Target, a DUF1823 domain-containing protein from Cyanophyceae: MAEITENSLPPLNKATLWGIIRQEISDEVVNALIAYYLGYRCNGDRQGWDLSSVEPSWAQEYPEPPNFIENRPPTVKLTRSIPAENKQLLKEQLGFTGYRIGEFTPRHTRRATAVNWLLSYMVIHGIPLT

Starting nanobody, numbered sequentially along its chain: QVQLVETGGGLVQTGGSLRLSCKASGRTSDVFFYGWFRQAPGKERDFVAKILVIFGIPTYADSVKGRFTISRDNASNMVYLLMNNLKPEDTAVYYCAAATPSIKDSNNADDYAYWGQGTQVTVSS

Predicted starting complex, target first:
């Protein structure tokens, strides 16, 4: 049986998450991961986005998936959406203690936020980090 | 492993149109991007277009924007490149390519793991 799947995303595991932090994975993959787990879907026969599984505040503000790496406002919204108990998951689960001073760039910070958000998603939905 | 087979190349006059087809088979569930690249004699493979499989979002090189359209038929696992308003500088061997999510630069041919054999497009004056 020939399998064709729309879910060509990398798995949520340590290798992927470290790949995001180290900029070994493209912005396009990072943005796709965040959008997918926020609930954005594409309808094959219709123009536009299927927002039925996207939280209303995200759907209203971003009727199309934003660029979480190039644009600060969607990254701020991601940060604010992380429950307080999950804000330290980068350190707790990956041992990531921060970028070095010479590596403080908006792109690095936004990738770290993306990873922390993905970790929070995994905790909330019972997905083990492998 | 992913197998890619291109068809649809040929000789066409300036201003003409062609549609290239690429049949993907094998373990296509791992494909994150399908792309089209082209190589003129003595030159590197240049990015033409790509489609992000999960969302169906196309991206184009500046030189082909507005003239070329990439599309994908999910049911048949076909990838198409519709080329309109062709110019002599579009003459090249066109390759279909596929990349897994481990890509770094989706516009760089070196990041694509799977390639077709290529199909010649020749645009005459």
């Amino acid at each position: 049986m020939a399998e064709i799947t729309e879910n060509s995303l990398p798995p949520l595991n340590k290798a992927t998450l470290w790949g995001i932090i180290r900029q070994e994975i493209s912005d396009e993959v990072v943005n796709a991961l965040i959008a997918y787990y926020l609930g954005y879907r594409c309808n094959g026969d219709r123009q536009g986005w299927d927002l039925s599984s996207v939280e209303p505040s995200w759907a209203q503000e971003y009727p199309e998936p934003p660029n979480f790496i190039e644009n600060r406002p969607p990254t701020v919204k991601l940060t604010r959406s992380i429950p307080a108990e999950n804000k330290q998951l980068l350190k707790e689960q990956l041992g990531f203690t921060g970028y070095r001073i010479g590596e403080f760039t908006p792109r690095h910070t936004r990738r770290a936020t993306a990873v922390n958000w993905l970790l929070s998603y995994m905790v909330i939905h019972g997905i083990p980090l492998t | 492993q992913v197998q890619l087979v291109e068809t649809g190349g040929g000789l066409v006059q300036t201003g003409g149109s062609l549609r290239l087809s690429c049949k993907a088979s094998g373990r296509t569930s791992d494909v994150f991007f399908y792309g089209w690249f082209r190589q003129a004699p003595g030159k590197e493979r240049d990015f033409v277009a790509k489609i992000l499989v999960i969302f169906g979002i196309p991206t184009y090189a500046d030189s082909v924007k507005g003239r070329f359209t990439i599309s994908r038929d999910n049911a048949s696992n076909m990838v198409y490149l519709l080329m309109n308003n062709l110019k002599p500088e579009d003459t090249a061997v066109y390759y279909c390519a596929a990349a897994t999510p481990s890509i770094k630069d989706s516009n760089n041919a070196d990041d694509y793991a799977y390639w077709g054999q290529g199909t010649q497009v020749t645009v005459s004056s």

All structures and binding effects below are computed, so however believable they seem, none has been measured.

## Mutant 1

The starting nanobody is the first template. Its F55 in CDR2 lies against target A32, A35, Y36 and W49, and its P101 in CDR3 against target L9 and P10. What do F55L and P101R do?

Result: The mutant is a much poorer predicted binder, with no reliable placement on the target. Losing an aromatic ring or bringing charge to a nonpolar patch could each be responsible.

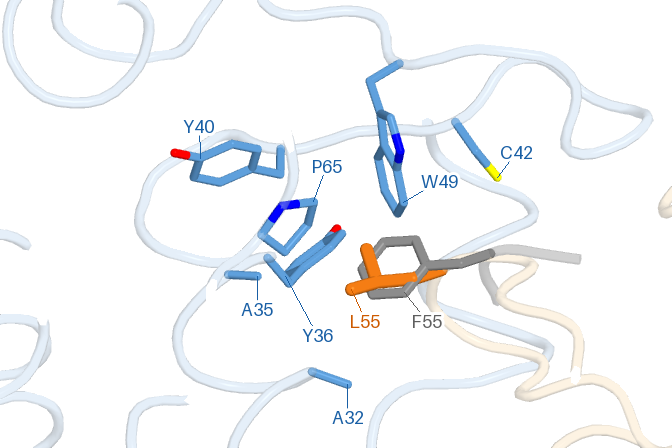
F55L near target A32, Y36 and W49, with the old side chain gray, the new one orange and target residues blue. Here and below, any dashes link polar atoms that lie close in one sampled model; the text counts only contacts that most of the models share.

## Mutant 2

In CDR1, S29 has a backbone hydrogen bond to target S8, while D30 makes no lasting contact. How do S29Y and D30N fare?

Result: They are expected to enhance affinity, and both enter the template. Y29 rests against target N7 and bonds backbone to backbone with S8, while N30 grazes N7. The ring's added surface may help, as may removing a charge.

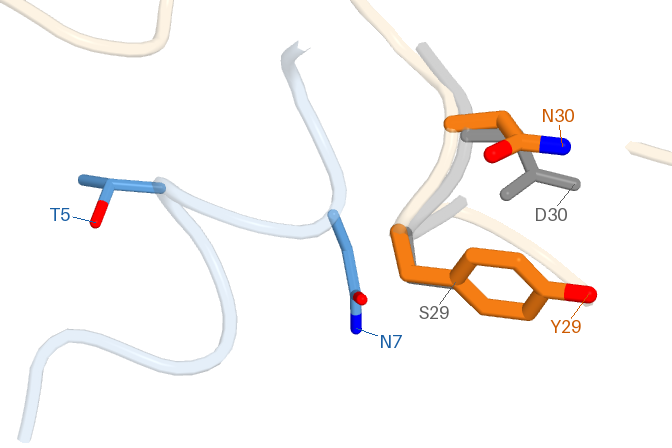
S29Y and D30N beside target T5 and N7.

## Mutant 3

CDR2 residues F55 and I57 both touch target W49, with F55 also covering helical A32, A35 and Y36. What follows from F55Y and I57N?

Result: The pair is predicted to destabilize the complex greatly, leaving its geometry uncertain. Both mutations add polar groups to a hydrophobic surface, where shedding water is probably costly.

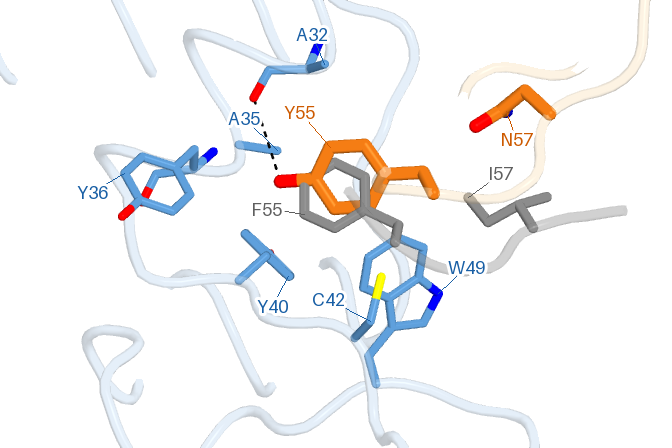
F55Y and I57N near target A32, Y36 and W49.

## Mutant 4

F32 in CDR1 contacts target L9, E28, V29 and A32. In CDR3, I103 brushes target S26 and D111 has no steady partner. What is the effect of F32S, I103V and D111N?

Result: This is a better predicted binder and becomes the template. S32 only skims target S8, V103 forms a backbone hydrogen bond with target S26, and N111 stays free. Binder V53 and P101 gain contact with S8, though S106 loses its hydrogen bond to target E28. Smaller side chains may let the loops settle closer, but no mutation can be credited alone.

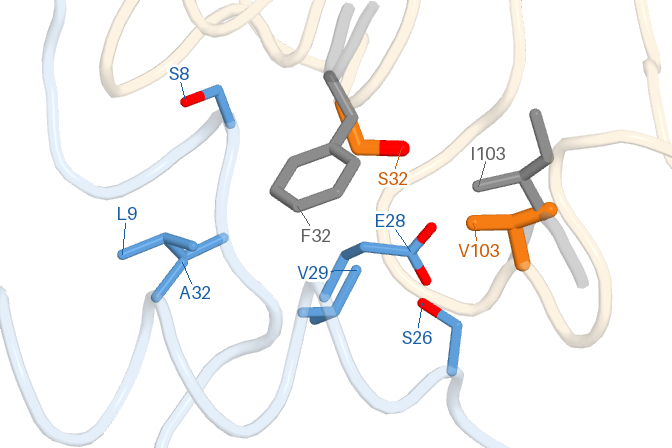
F32S and I103V near target S8, L9, S26 and V29.

## Mutant 5

Target E28 lies against F33 in CDR1 and forms a salt bridge with K50 in CDR2, whose neighbor L52 lightly touches E28 and A32. What about F33W, K50R and L52F?

Result: Affinity is expected to fall sharply, and no dependable bound arrangement emerges. Arginine keeps the positive charge, but all three side chains grow and may crowd the target helix.

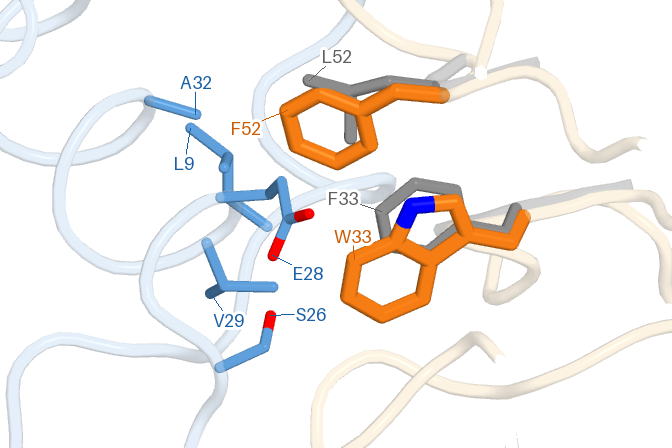
F33W and L52F near target E28, V29 and A32.

## Mutant 6

In CDR1, N30 grazes target N7 and S32 grazes S8, while V53 in CDR2 sits against target I4 and S8. How do N30W, S32T and V53G compare?

Result: They make a far poorer predicted binder. W30 reaches target P11 and T32 hydrogen-bonds to the S8 backbone, but G53 hardly meets S8. Framework N74 loses target I4, and P101 loses S8 and L9. The lost packing apparently outweighs the additions.

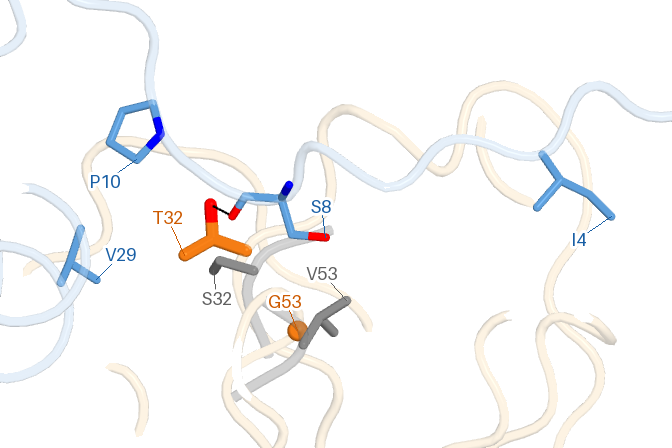
S32T and V53G near target I4, S8 and P10.

## Mutant 7

F33 rests on target E28, and K104 in CDR3 on target E24. What happens with F33K and K104Y?

Result: Strong destabilization is predicted, with no trustworthy pose. Lysine might seem suited to E28, but it gives up the ring's flat surface, while K104Y removes a positive charge near another glutamate.

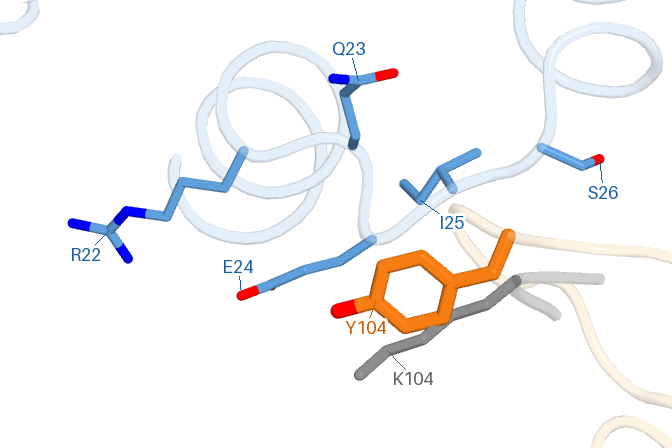
K104Y near target Q23, E24 and I25, overlaid on the template's pose.

## Mutant 8

I54 in CDR2 touches target L9 and Y36, and S106 in CDR3 just reaches target E28. What do I54M and S106H change?

Result: They are expected to reduce affinity. M54 adds target I4 and T5 to its partners, while H106 has none. Despite other gains, binder F55 loses target Y36, K104 loses E24, and V103 loses its bond to S26. The loops seem to shift at the expense of useful contacts.

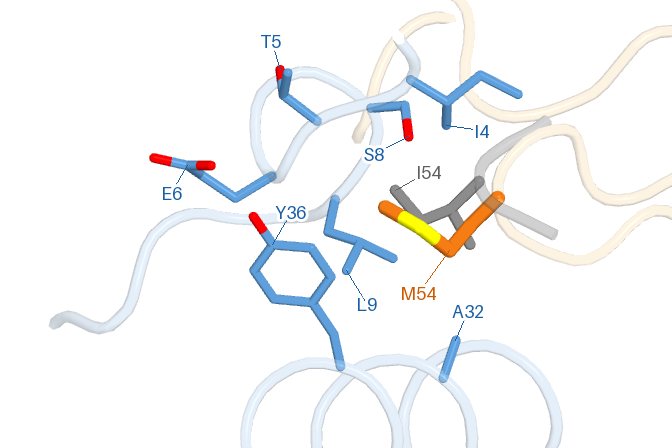
I54M among target I4, T5, L9 and Y36.

## Mutant 9

Binder F33 meets target E28, I57 meets W49, and S102 in CDR3 skims E24. How do F33R, I57V and S102A perform?

Result: The mutant is a much poorer predicted binder and cannot be placed with confidence. Again a positive residue facing E28 brings no evident benefit, although shortening I57 may also cost packing.

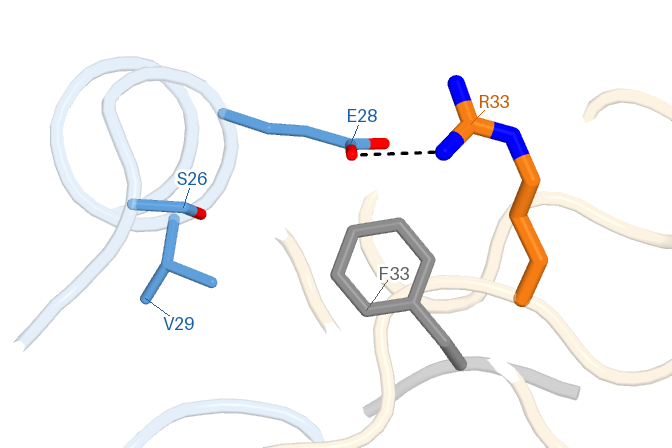
F33R near target S26, E28 and V29.

## Mutant 10

In CDR2, I51 has no persistent target contact, while I54 lies against target L9 and Y36. What comes of I51V and I54T?

Result: A large reduction in affinity is expected. V51 still touches nothing on the target. T54 keeps L9 and hydrogen-bonds to the N7 backbone but gives up Y36, while binder N74 loses target I4 and P101 loses S8. A polar bond probably compensates poorly for hydrophobic packing here.

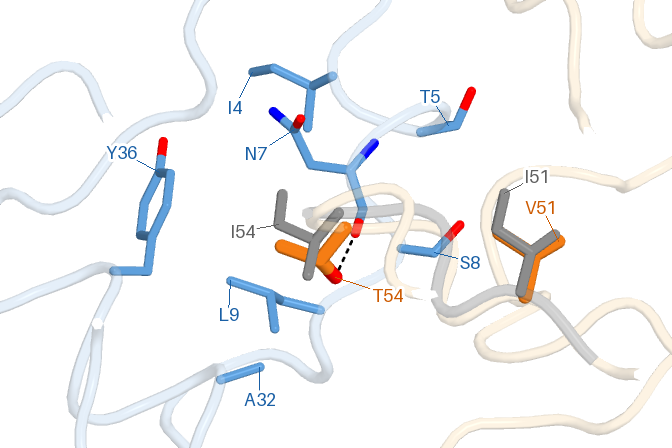
I54T and I51V with target N7, L9 and Y36.

## Mutant 11

Binder V53 contacts target I4 and S8, and S102 lightly touches target E24. What do V53L and S102N bring?

Result: They are predicted to stabilize the complex and are carried into the template. L53 leans on I4, while N102 brushes target P10, E24 and I25. Binder I54 now reaches I4 too, and F55 adds target Y40. The longer leucine may seat CDR2 better, though asparagine could share the credit.

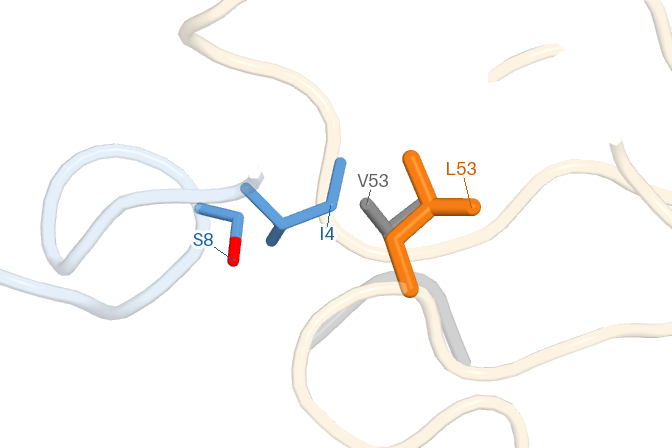
V53L beside target I4 and S8.

## Mutant 12

Binder L53 touches target I4, and F55 spans target A32, A35, Y36, Y40 and W49. What is the effect of L53P and F55I?

Result: The complex is predicted to be heavily destabilized, and its arrangement is unclear. Proline may distort CDR2, and isoleucine lacks the broad face of a ring.

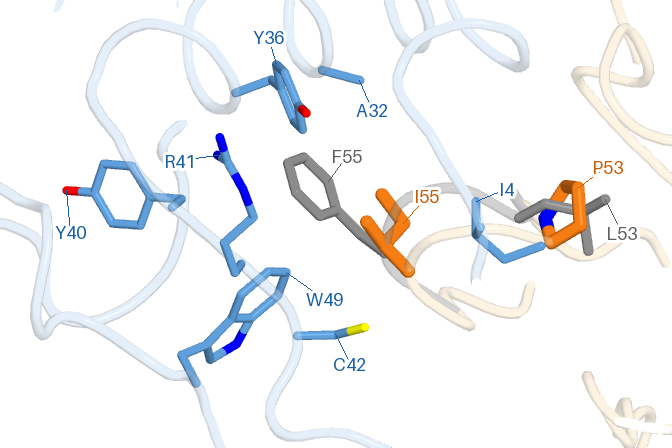
F55I and L53P near target I4, Y36 and W49, overlaid on the template's pose.

## Mutant 13

Binder Y29 lies on target N7, F33 on E28, and P101 on S8, L9 and P10. Where do Y29G, F33S and P101A lead?

Result: They give a far poorer predicted binder with no credible pose. Each removes a ring that touches the target, plausibly thinning the interface and loosening the loops.

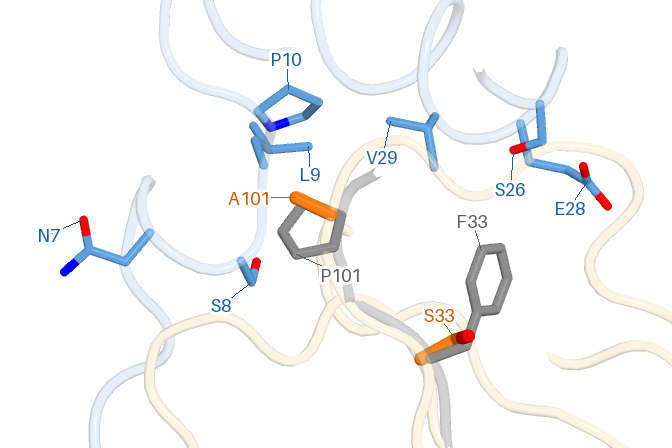
P101A and F33S near target L9, P10 and E28, overlaid on the template's pose.

## Mutant 14

Binder S32 grazes target S8, F33 contacts E28, and I54 contacts I4, L9 and Y36. How do S32H, F33K and I54L fare?

Result: These are expected to reduce affinity severely, and the binding mode is unresolved. Renewed bulk at 32, loss of the ring at 33 and altered branching at 54 are all possible causes.

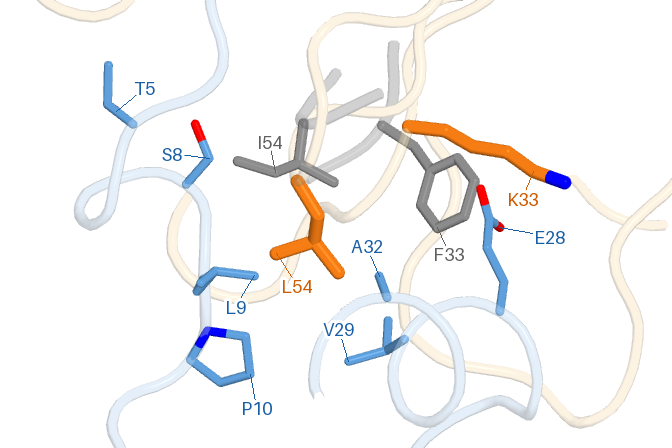
I54L and F33K near target L9, E28 and A32.

## Mutant 15

Binder Y29 meets target N7, while I54 and F55 cover the patch around target L9, Y36 and W49. What happens with Y29M, I54L and F55L?

Result: The mutant is a much poorer predicted binder, without a convincing fit. All the replacements are hydrophobic, which suggests that shape matters as well.

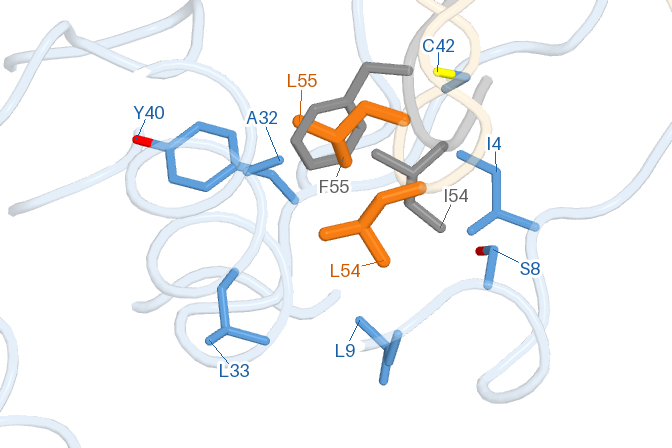
F55L and I54L near target I4, L9, A32 and Y40.

## Mutant 16

In CDR3, V103 bonds backbone to backbone with target S26, and K104 lies along target E24. What do V103W and K104T do?

Result: The pair is predicted to destabilize the complex. W103 keeps the bond and spreads over target S8, L9, P10, I25 and V29, but binder P101 loses S8, and T104 only brushes E24 and S26. Tryptophan may compete with P101 for space, or the lysine may be missed.

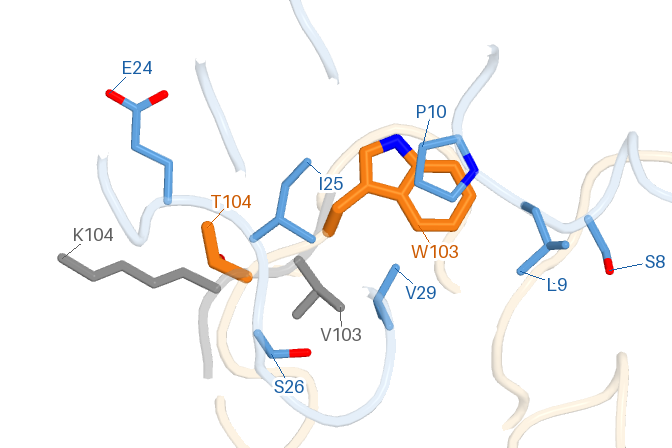
V103W and K104T near target L9, P10, E24 and S26.

## Mutant 17

Binder S32 skims target S8, and F55 covers target A32, A35, Y36, Y40 and W49. How do S32A and F55W compare?

Result: Predicted affinity is essentially unchanged, so the template stays. A32 of the binder grazes target S8 and V29. W55 trades target A35 for R41 and P65, and binder V31 gains a backbone bond to S8, but Y29 loses target N7 and I54 loses I4. The gains and losses seem to cancel.

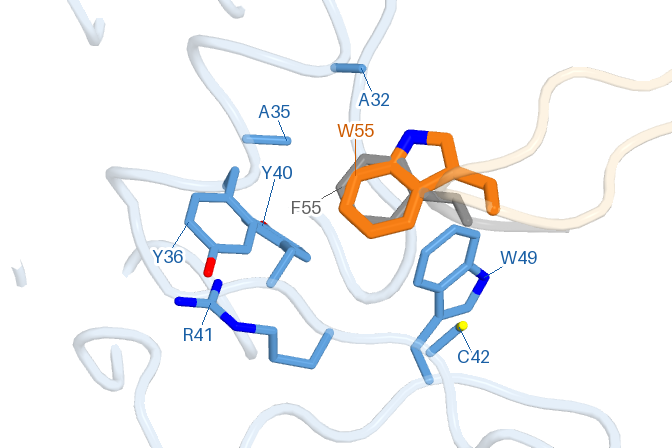
F55W among target Y36, Y40, R41 and W49.

## Mutant 18

Binder S32 lightly touches target S8, L52 grazes E28 and A32, and S106 again hydrogen-bonds to E28. What follows from S32K, L52I and S106Y?

Result: A steep drop in affinity is expected, with no reliable model of the complex. Lysine may be too bulky at 32, and tyrosine is unlikely to reproduce the short reach of serine to E28.

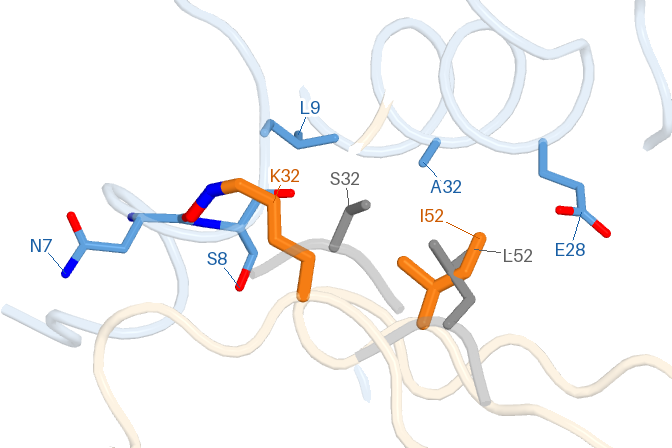
S32K and L52I near target S8, L9, E28 and A32.

## What the target favors

Mutant 11 is the best design overall, a far better predicted binder than the start, with a confidently modelled interface. It carries S29Y, D30N, F32S, V53L, S102N, I103V and D111N.

Final sequence: QVQLVETGGGLVQTGGSLRLSCKASGRTYNVSFYGWFRQAPGKERDFVAKILLIFGIPTYADSVKGRFTISRDNASNMVYLLMNNLKPEDTAVYYCAAATPNVKDSNNADNYAYWGQGTQVTVSS

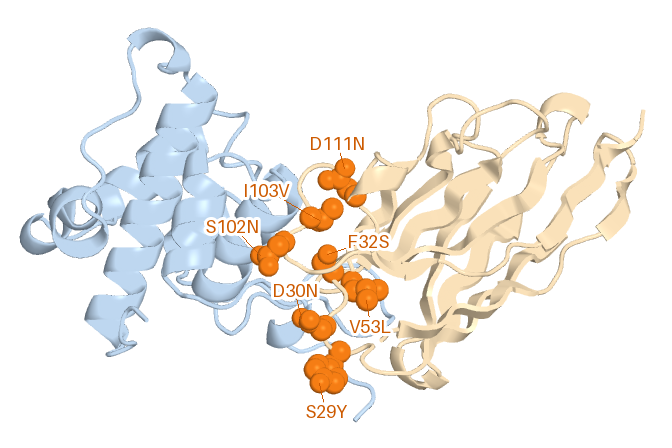
The whole final complex, with the target pale blue, the binder pale orange and side chains that differ from the start as orange spheres.

The predictions favor a hydrophobic CDR2: leucine at 53 against target I4, isoleucine at 54 against I4, L9 and Y36, and isoleucine at 57 against W49. Position 55 suits phenylalanine across target A32, A35, Y36, Y40 and W49, with tryptophan apparently tolerated.

Around target E28, they favor keeping binder F33 for packing, K50 for the salt bridge and S106 for a hydrogen bond. CDR1 does well with tyrosine at 29 against target N7 and a small residue, serine or alanine, at 32. In CDR3, P101 fits target S8, L9 and P10, a compact V103 bonds through its backbone to S26, and K104 lies along E24.

The models argue against polar residues in the CDR2 patch, aliphatic ones at 55, bulk at 32 and replacing F33, even with a positive charge. Since every mutant combines mutations, these preferences are inferences. Added contacts alone do not raise predicted affinity, and often come at the cost of existing ones.